# Designing a minibinder against a SnoaL-like protein

The target was a SnoaL-like domain-containing protein from Azospirillaceae: MNDLDTLLAKQALHDLNMAYNRAVDRADEALLRSLWHPDATVDFGYFTGSAAEFCGLAVGATGGLARSFHMAGNEWFDIRGDQAVGEIYSLTLAAASGADTDSILYGRYLDRYERREGLWKFSHRQYLMDWNASPARTVCWDQGVFALMQHRGGHAPGDAVYGLWNA

The starting design was an 89-residue minibinder: GEDDYTDEELAYLESALSNPYIRRFFRRLAKKLNEEFPGQPDDEFIQIVNYLASFAEKGDDASPAEKRKAKRLLRRALRSPGFAPLRAV

The target's site combined a helix carrying Glu53 and Leu57, loops bearing Tyr46, Leu65 and Gly98, and strands including His70 and Tyr109. Every structure and binding outcome here came from calculation, not measurement.

## Round 1: isoleucine in place of Leu86, glutamate in place of Val89

The binder's Leu86 rested against target Tyr46. Its terminal Val89 touched target Phe44, Tyr46 and Tyr127, with backbone hydrogen bonds to Tyr20 and Tyr109.

Computed binding went down from the start. Ile86 kept its contact, while Glu89 gained a hydrogen bond to target Tyr46 and lost the one to Tyr109. A charge may have been costly in these aromatic surroundings.

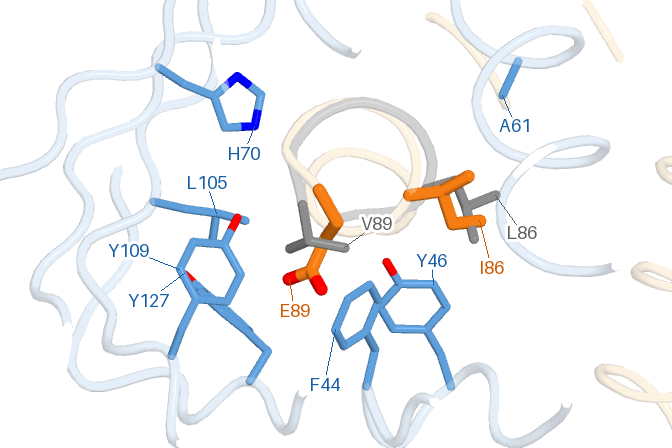
Glutamate at 89 and isoleucine at 86 near target Phe44, Tyr46 and Tyr109, with old side chains gray, new ones orange and target residues blue. Dashes in these pictures mark polar contacts in a single prediction; only those that persist from model to model count as bonds in the text.

## Round 2: glutamate in place of Tyr21, tyrosine in place of Leu86

Binder Tyr21 lay across target Glu53, Gly56 and Leu57, and Leu86 met target Tyr46.

The calculation disfavored the pair. Tyr86 added a hydrogen bond to the target's Leu57 backbone, but Glu21 only grazed the helix. Losing the ring and bringing a negative charge near target Glu53 could both have hurt.

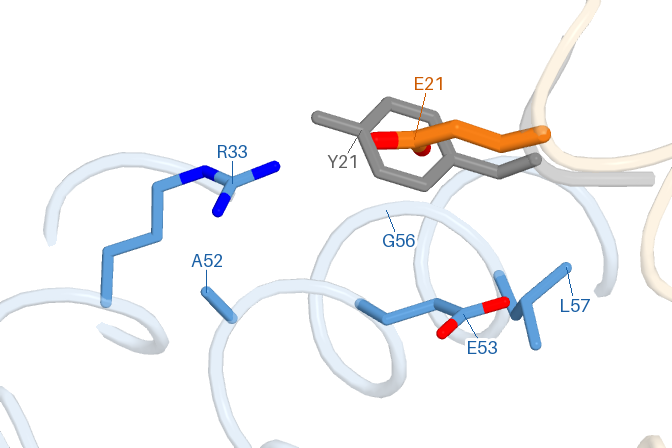
Glutamate at 21 beside target Arg33, Glu53 and Leu57.

## Round 3: glycine in place of Ala53

Ala53, in the binder's third helix, had no lasting contact with the target.

Computed binding was essentially unchanged, and the starting design remained the running best. Gly53 also stayed clear of the interface.

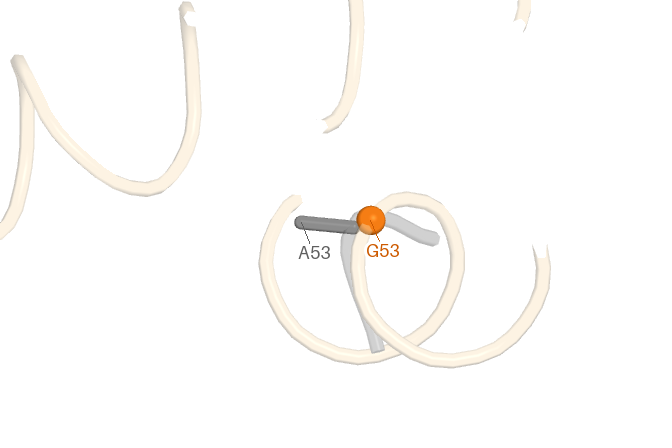
Glycine at 53, with no target residue close enough to draw.

## Round 4: leucine in place of Gly82, valine in place of Arg87

In the binder's fifth helix, Gly82 made no persistent target contact, and Arg87 brushed target Ala61, Ala66 and Ser68.

Computed binding went up, and both changes entered the running best. Leu82 remained out of contact and Val87 touched the target only lightly, so contacts did not explain the gain. Replacing flexible glycine may have steadied the helix, or valine may have suited the small, uncharged neighbours.

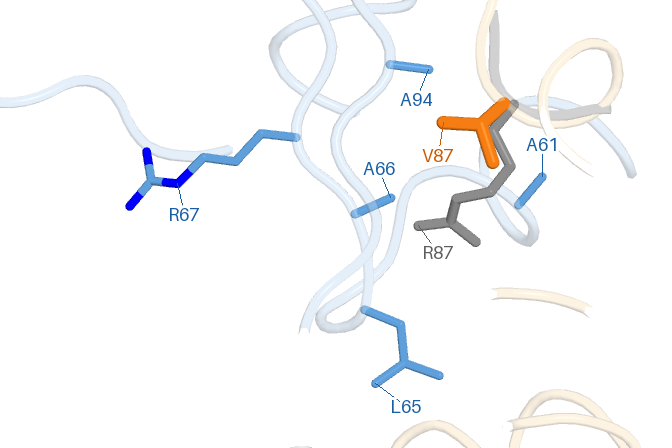
Valine at 87 near target Ala61, Ala66 and Ala94.

## Round 5: aspartate in place of Arg79, glutamine in place of Ala84

Binder Arg79 lay along target Gly98 and Ala99 and hydrogen-bonded to the Ser97 backbone. Ala84 skimmed target Ala94 and Ser103.

This combination was disfavored by the calculation. Gln84 formed hydrogen bonds with target Thr101, but the short Asp79 scarcely reached the loop, and binder Pro85 lost its hold on target Tyr46. The losses apparently outweighed the new bonds.

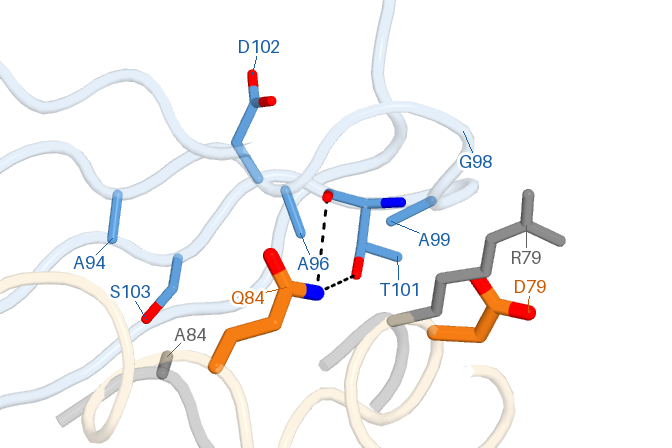
Glutamine at 84 and aspartate at 79 by target Gly98, Ala99 and Thr101.

## Round 6: arginine in place of Glu9

Glu9, in the binder's first helix, leaned against target Leu65.

Computed binding fell. Arg9 hydrogen-bonded to target Ser97, while binder Ala88 lost its bond to target His70 and Val89 left target Phe44. With other contacts forming at the same time, no clear cause emerged.

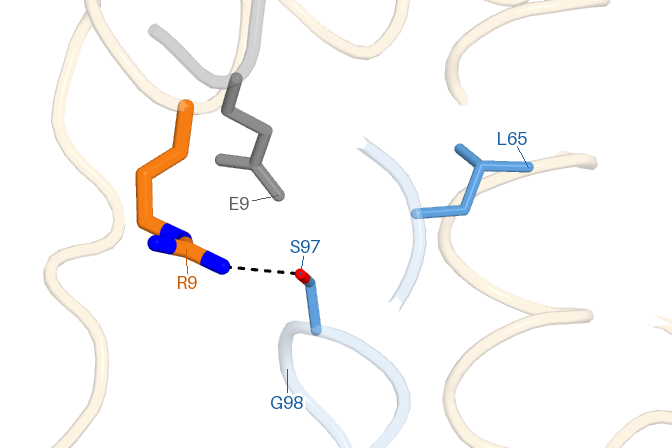
Arginine at 9 near target Leu65, Ser97 and Gly98.

## Round 7: threonine in place of Arg79, isoleucine in place of Ala88

Binder Arg79 engaged the target's Ser97–Ala99 loop. Ala88 touched target Leu105 and hydrogen-bonded through its backbone to His70.

Computed binding held about level, so neither change was kept. Thr79 still met the loop, without the hydrogen bond, and Ile88 made only glancing contacts. Binder Lys32 replaced Pro85 against target Tyr46, perhaps offsetting the losses.

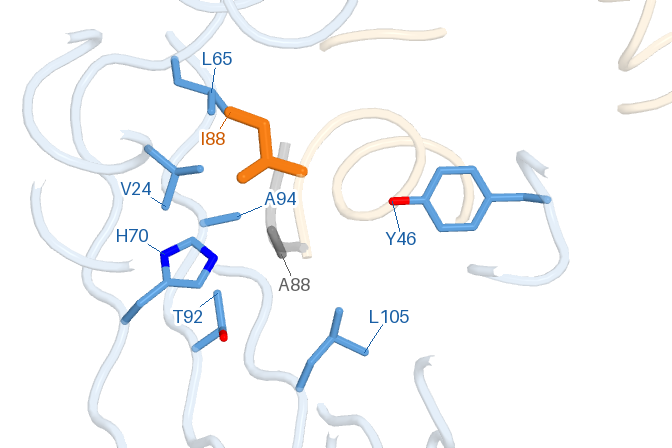
Isoleucine at 88 among target Val24, Tyr46, His70 and Leu105.

## Round 8: isoleucine in place of Leu13, histidine in place of Tyr21

Binder Leu13 grazed target Leu65, while Tyr21 covered target Glu53 and Gly56.

The calculation preferred the running best. Ile13 behaved much like leucine, but His21 retained only the contact with target Gly56. Its smaller ring probably covered too little of the helix.

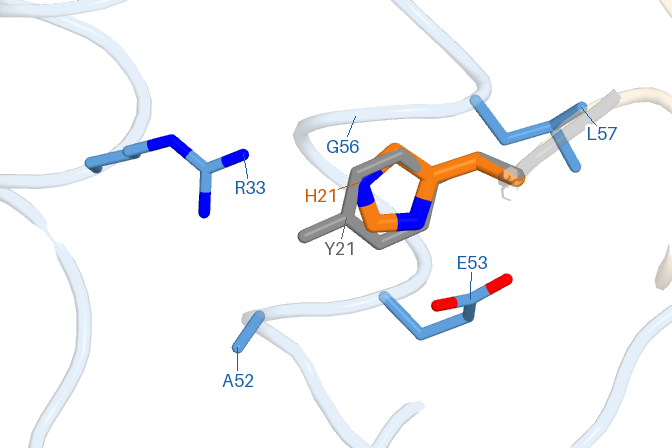
Histidine at 21 facing target Glu53, Gly56 and Leu57.

## Round 9: leucine in place of Tyr12

Binder Tyr12 sat against target Gly63 and Leu65 and hydrogen-bonded to the Gly60 backbone.

Computed binding rose, and Leu12 joined the running best. It gave up the hydrogen bond and settled against target Gly64. Binder Ala16 reached target Leu65, and Tyr21 bonded to target Arg33. A smaller side chain may have let the helix seat better. The contacts with target His70 and Phe44 vanished here too, so their loss was a poor explanation for round 6.

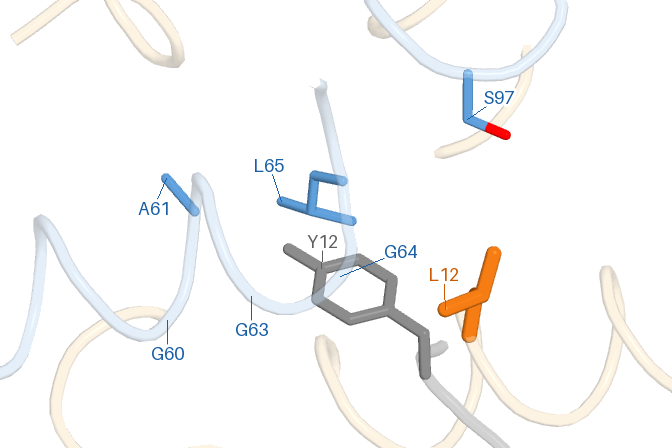
Leucine at 12 beside target Gly60, Gly64 and Leu65.

## Round 10: isoleucine in place of Val87, glycine in place of Val89

Binder Val87 now touched target Leu65 and Ala66, and Val89 nestled among target Val24, Phe54 and Ala58.

Computed binding went down. Ile87 extended to target Ala94 and Ala96. Gly89 kept the backbone bonds to target Tyr20 and Tyr109 but had no side chain to fill the hydrophobic pocket, the likelier source of the decline.

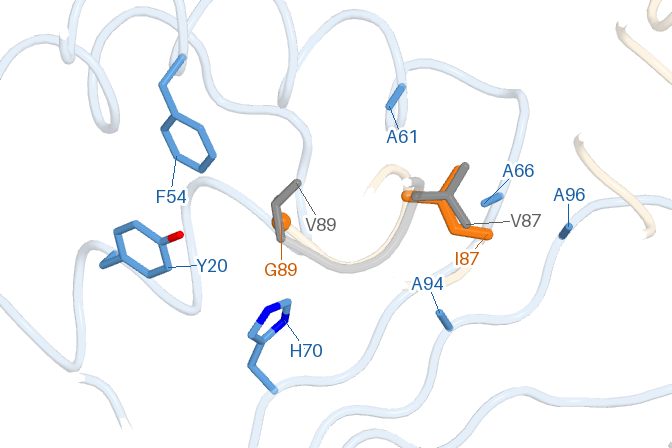
Glycine at 89 and isoleucine at 87 near target Tyr20, Phe54, Ala66 and Ala94.

## Round 11: isoleucine in place of Arg27, glycine in place of Ala53

Neither Arg27, in the binder's second helix, nor its Ala53 was in sustained contact with the target.

The calculation favored the pair, which was carried forward. Both new residues stayed off the target, although binder Leu12 gained contact with target Leu65, and Arg28 with target Glu53. Gly53 alone had been neutral in the starting design, hinting at an indirect effect of Ile27, which was never tested alone.

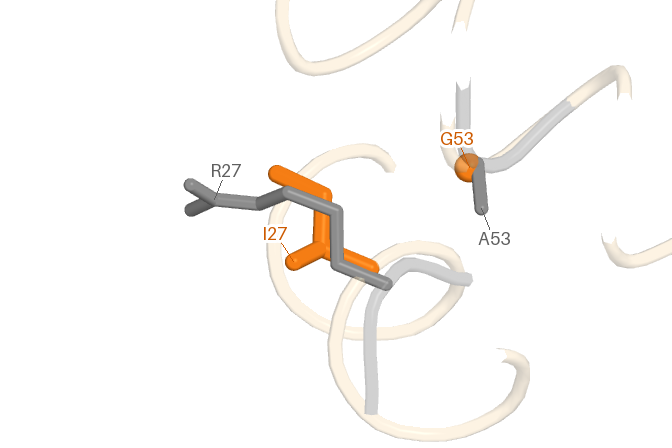
Isoleucine at 27 and glycine at 53, with no target residue close enough to draw.

## Round 12: tryptophan in place of Leu12

Binder Leu12 fitted against target Gly64 and Leu65.

With tryptophan, computed binding dropped. Trp12 hydrogen-bonded to the target's Gly60 backbone, as tyrosine had, and touched Ala61, but the binder's Ala16, Tyr21 and Arg28 all lost contacts. Both large aromatics thus trailed leucine, suggesting that bulk here disturbed the neighbouring fit.

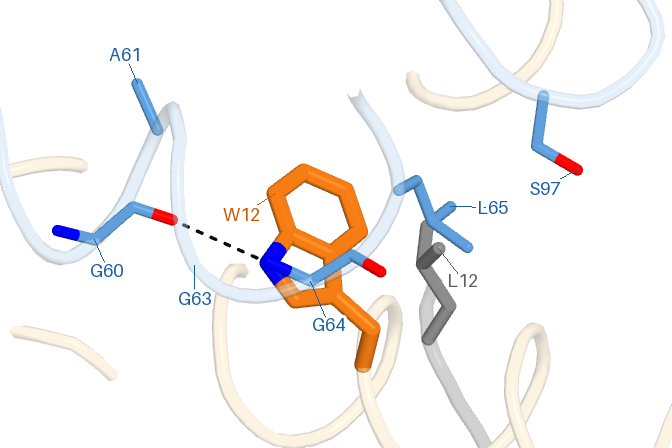
Tryptophan at 12 against target Gly60, Ala61, Gly64 and Leu65.

## Round 13: glutamate in place of Arg24, proline in place of Leu78

Binder Arg24 formed a salt bridge with target Glu53, and Leu78, in the fourth helix, pressed against target Leu65.

Computed binding fell sharply. Neither new residue held onto the target. Glutamate put a like charge where the salt bridge had been, and proline, lacking a backbone NH, may have distorted the helix. Either could have driven the large loss.

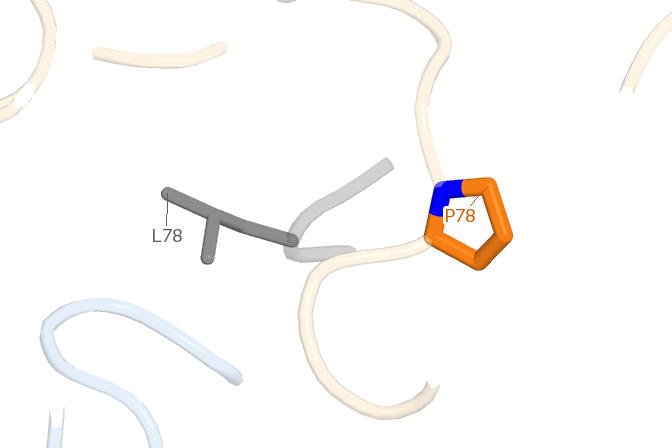
Proline at 78, with the old binder laid onto the new pose and no target residue close enough to draw.

## Round 14: arginine in place of Lys32, methionine in place of Arg79

Binder Lys32 brushed target Gly45 and Tyr46. Arg79 lay against target Gly98 and Ala99, now bonding to the Gly98 backbone.

The calculation disfavored these changes. Arg32 bonded to the target's Gly45 backbone, while Met79 stayed against the loop without a hydrogen bond. Thr79 had also lacked one in a neutral round, so the separation of binder Leu12 from target Leu65, and Val89 from target Phe54, may have mattered more.

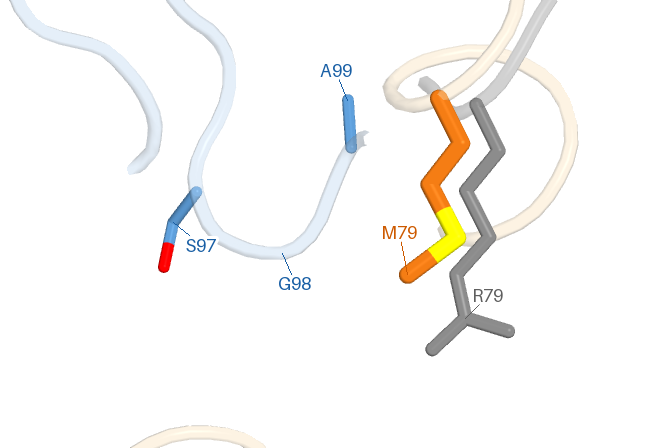
Methionine at 79 alongside target Ser97, Gly98 and Ala99.

## Round 15: aspartate in place of Gln40, glycine in place of Pro81

Gln40, in a binder loop, had no regular target partner, whereas Pro81 touched target Ser134.

Computed binding declined. Neither replacement engaged the target, and binder Arg79 lost its bond to target Gly98. Trading rigid proline for glycine may have loosened this stretch.

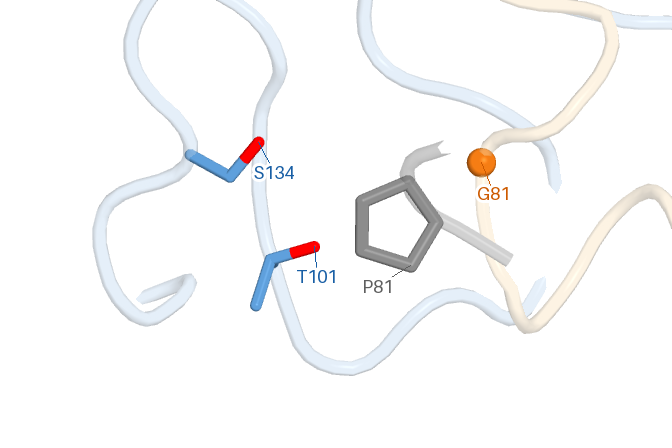
Glycine at 81 near target Thr101 and Ser134.

## The final design

The overall best came from round 11 and carried Leu12, Ile27, Gly53, Leu82 and Val87: GEDDYTDEELALLESALSNPYIRRFFIRLAKKLNEEFPGQPDDEFIQIVNYLGSFAEKGDDASPAEKRKAKRLLRRALRSPLFAPLVAV

Its computed binding was far above the start's, and its interface was predicted with confidence.

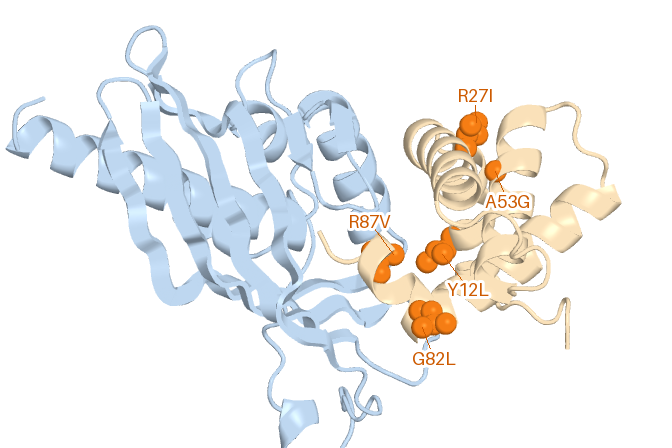
The final complex, with the target pale blue, the binder pale orange and the changed side chains as orange spheres.

## What this target wants

The predictions favored binder arginines at 24 and 28 opposite target Glu53, with aromatic Tyr21 and Phe25 over target Leu57. Around target Leu65, they favored modest hydrophobic side chains at binder positions 12, 16 and 78. Binder Pro85 and Leu86 held target Tyr46, while Val89 supplied backbone hydrogen bonds and nonpolar packing. Pro81 and Arg79 secured nearby target loops, though threonine at 79 was tolerated in one pairing.

The calculation disfavored large aromatics at binder position 12 and arginine at 9. With less certainty, because these changes came in pairs, it disfavored acids at 21, 24, 79 and 89, histidine at 21, proline at 78, and glycine at 81 or 89. An added hydrogen bond often failed to raise computed binding, so the predictions favored preserving the overall fit over gaining one more bond.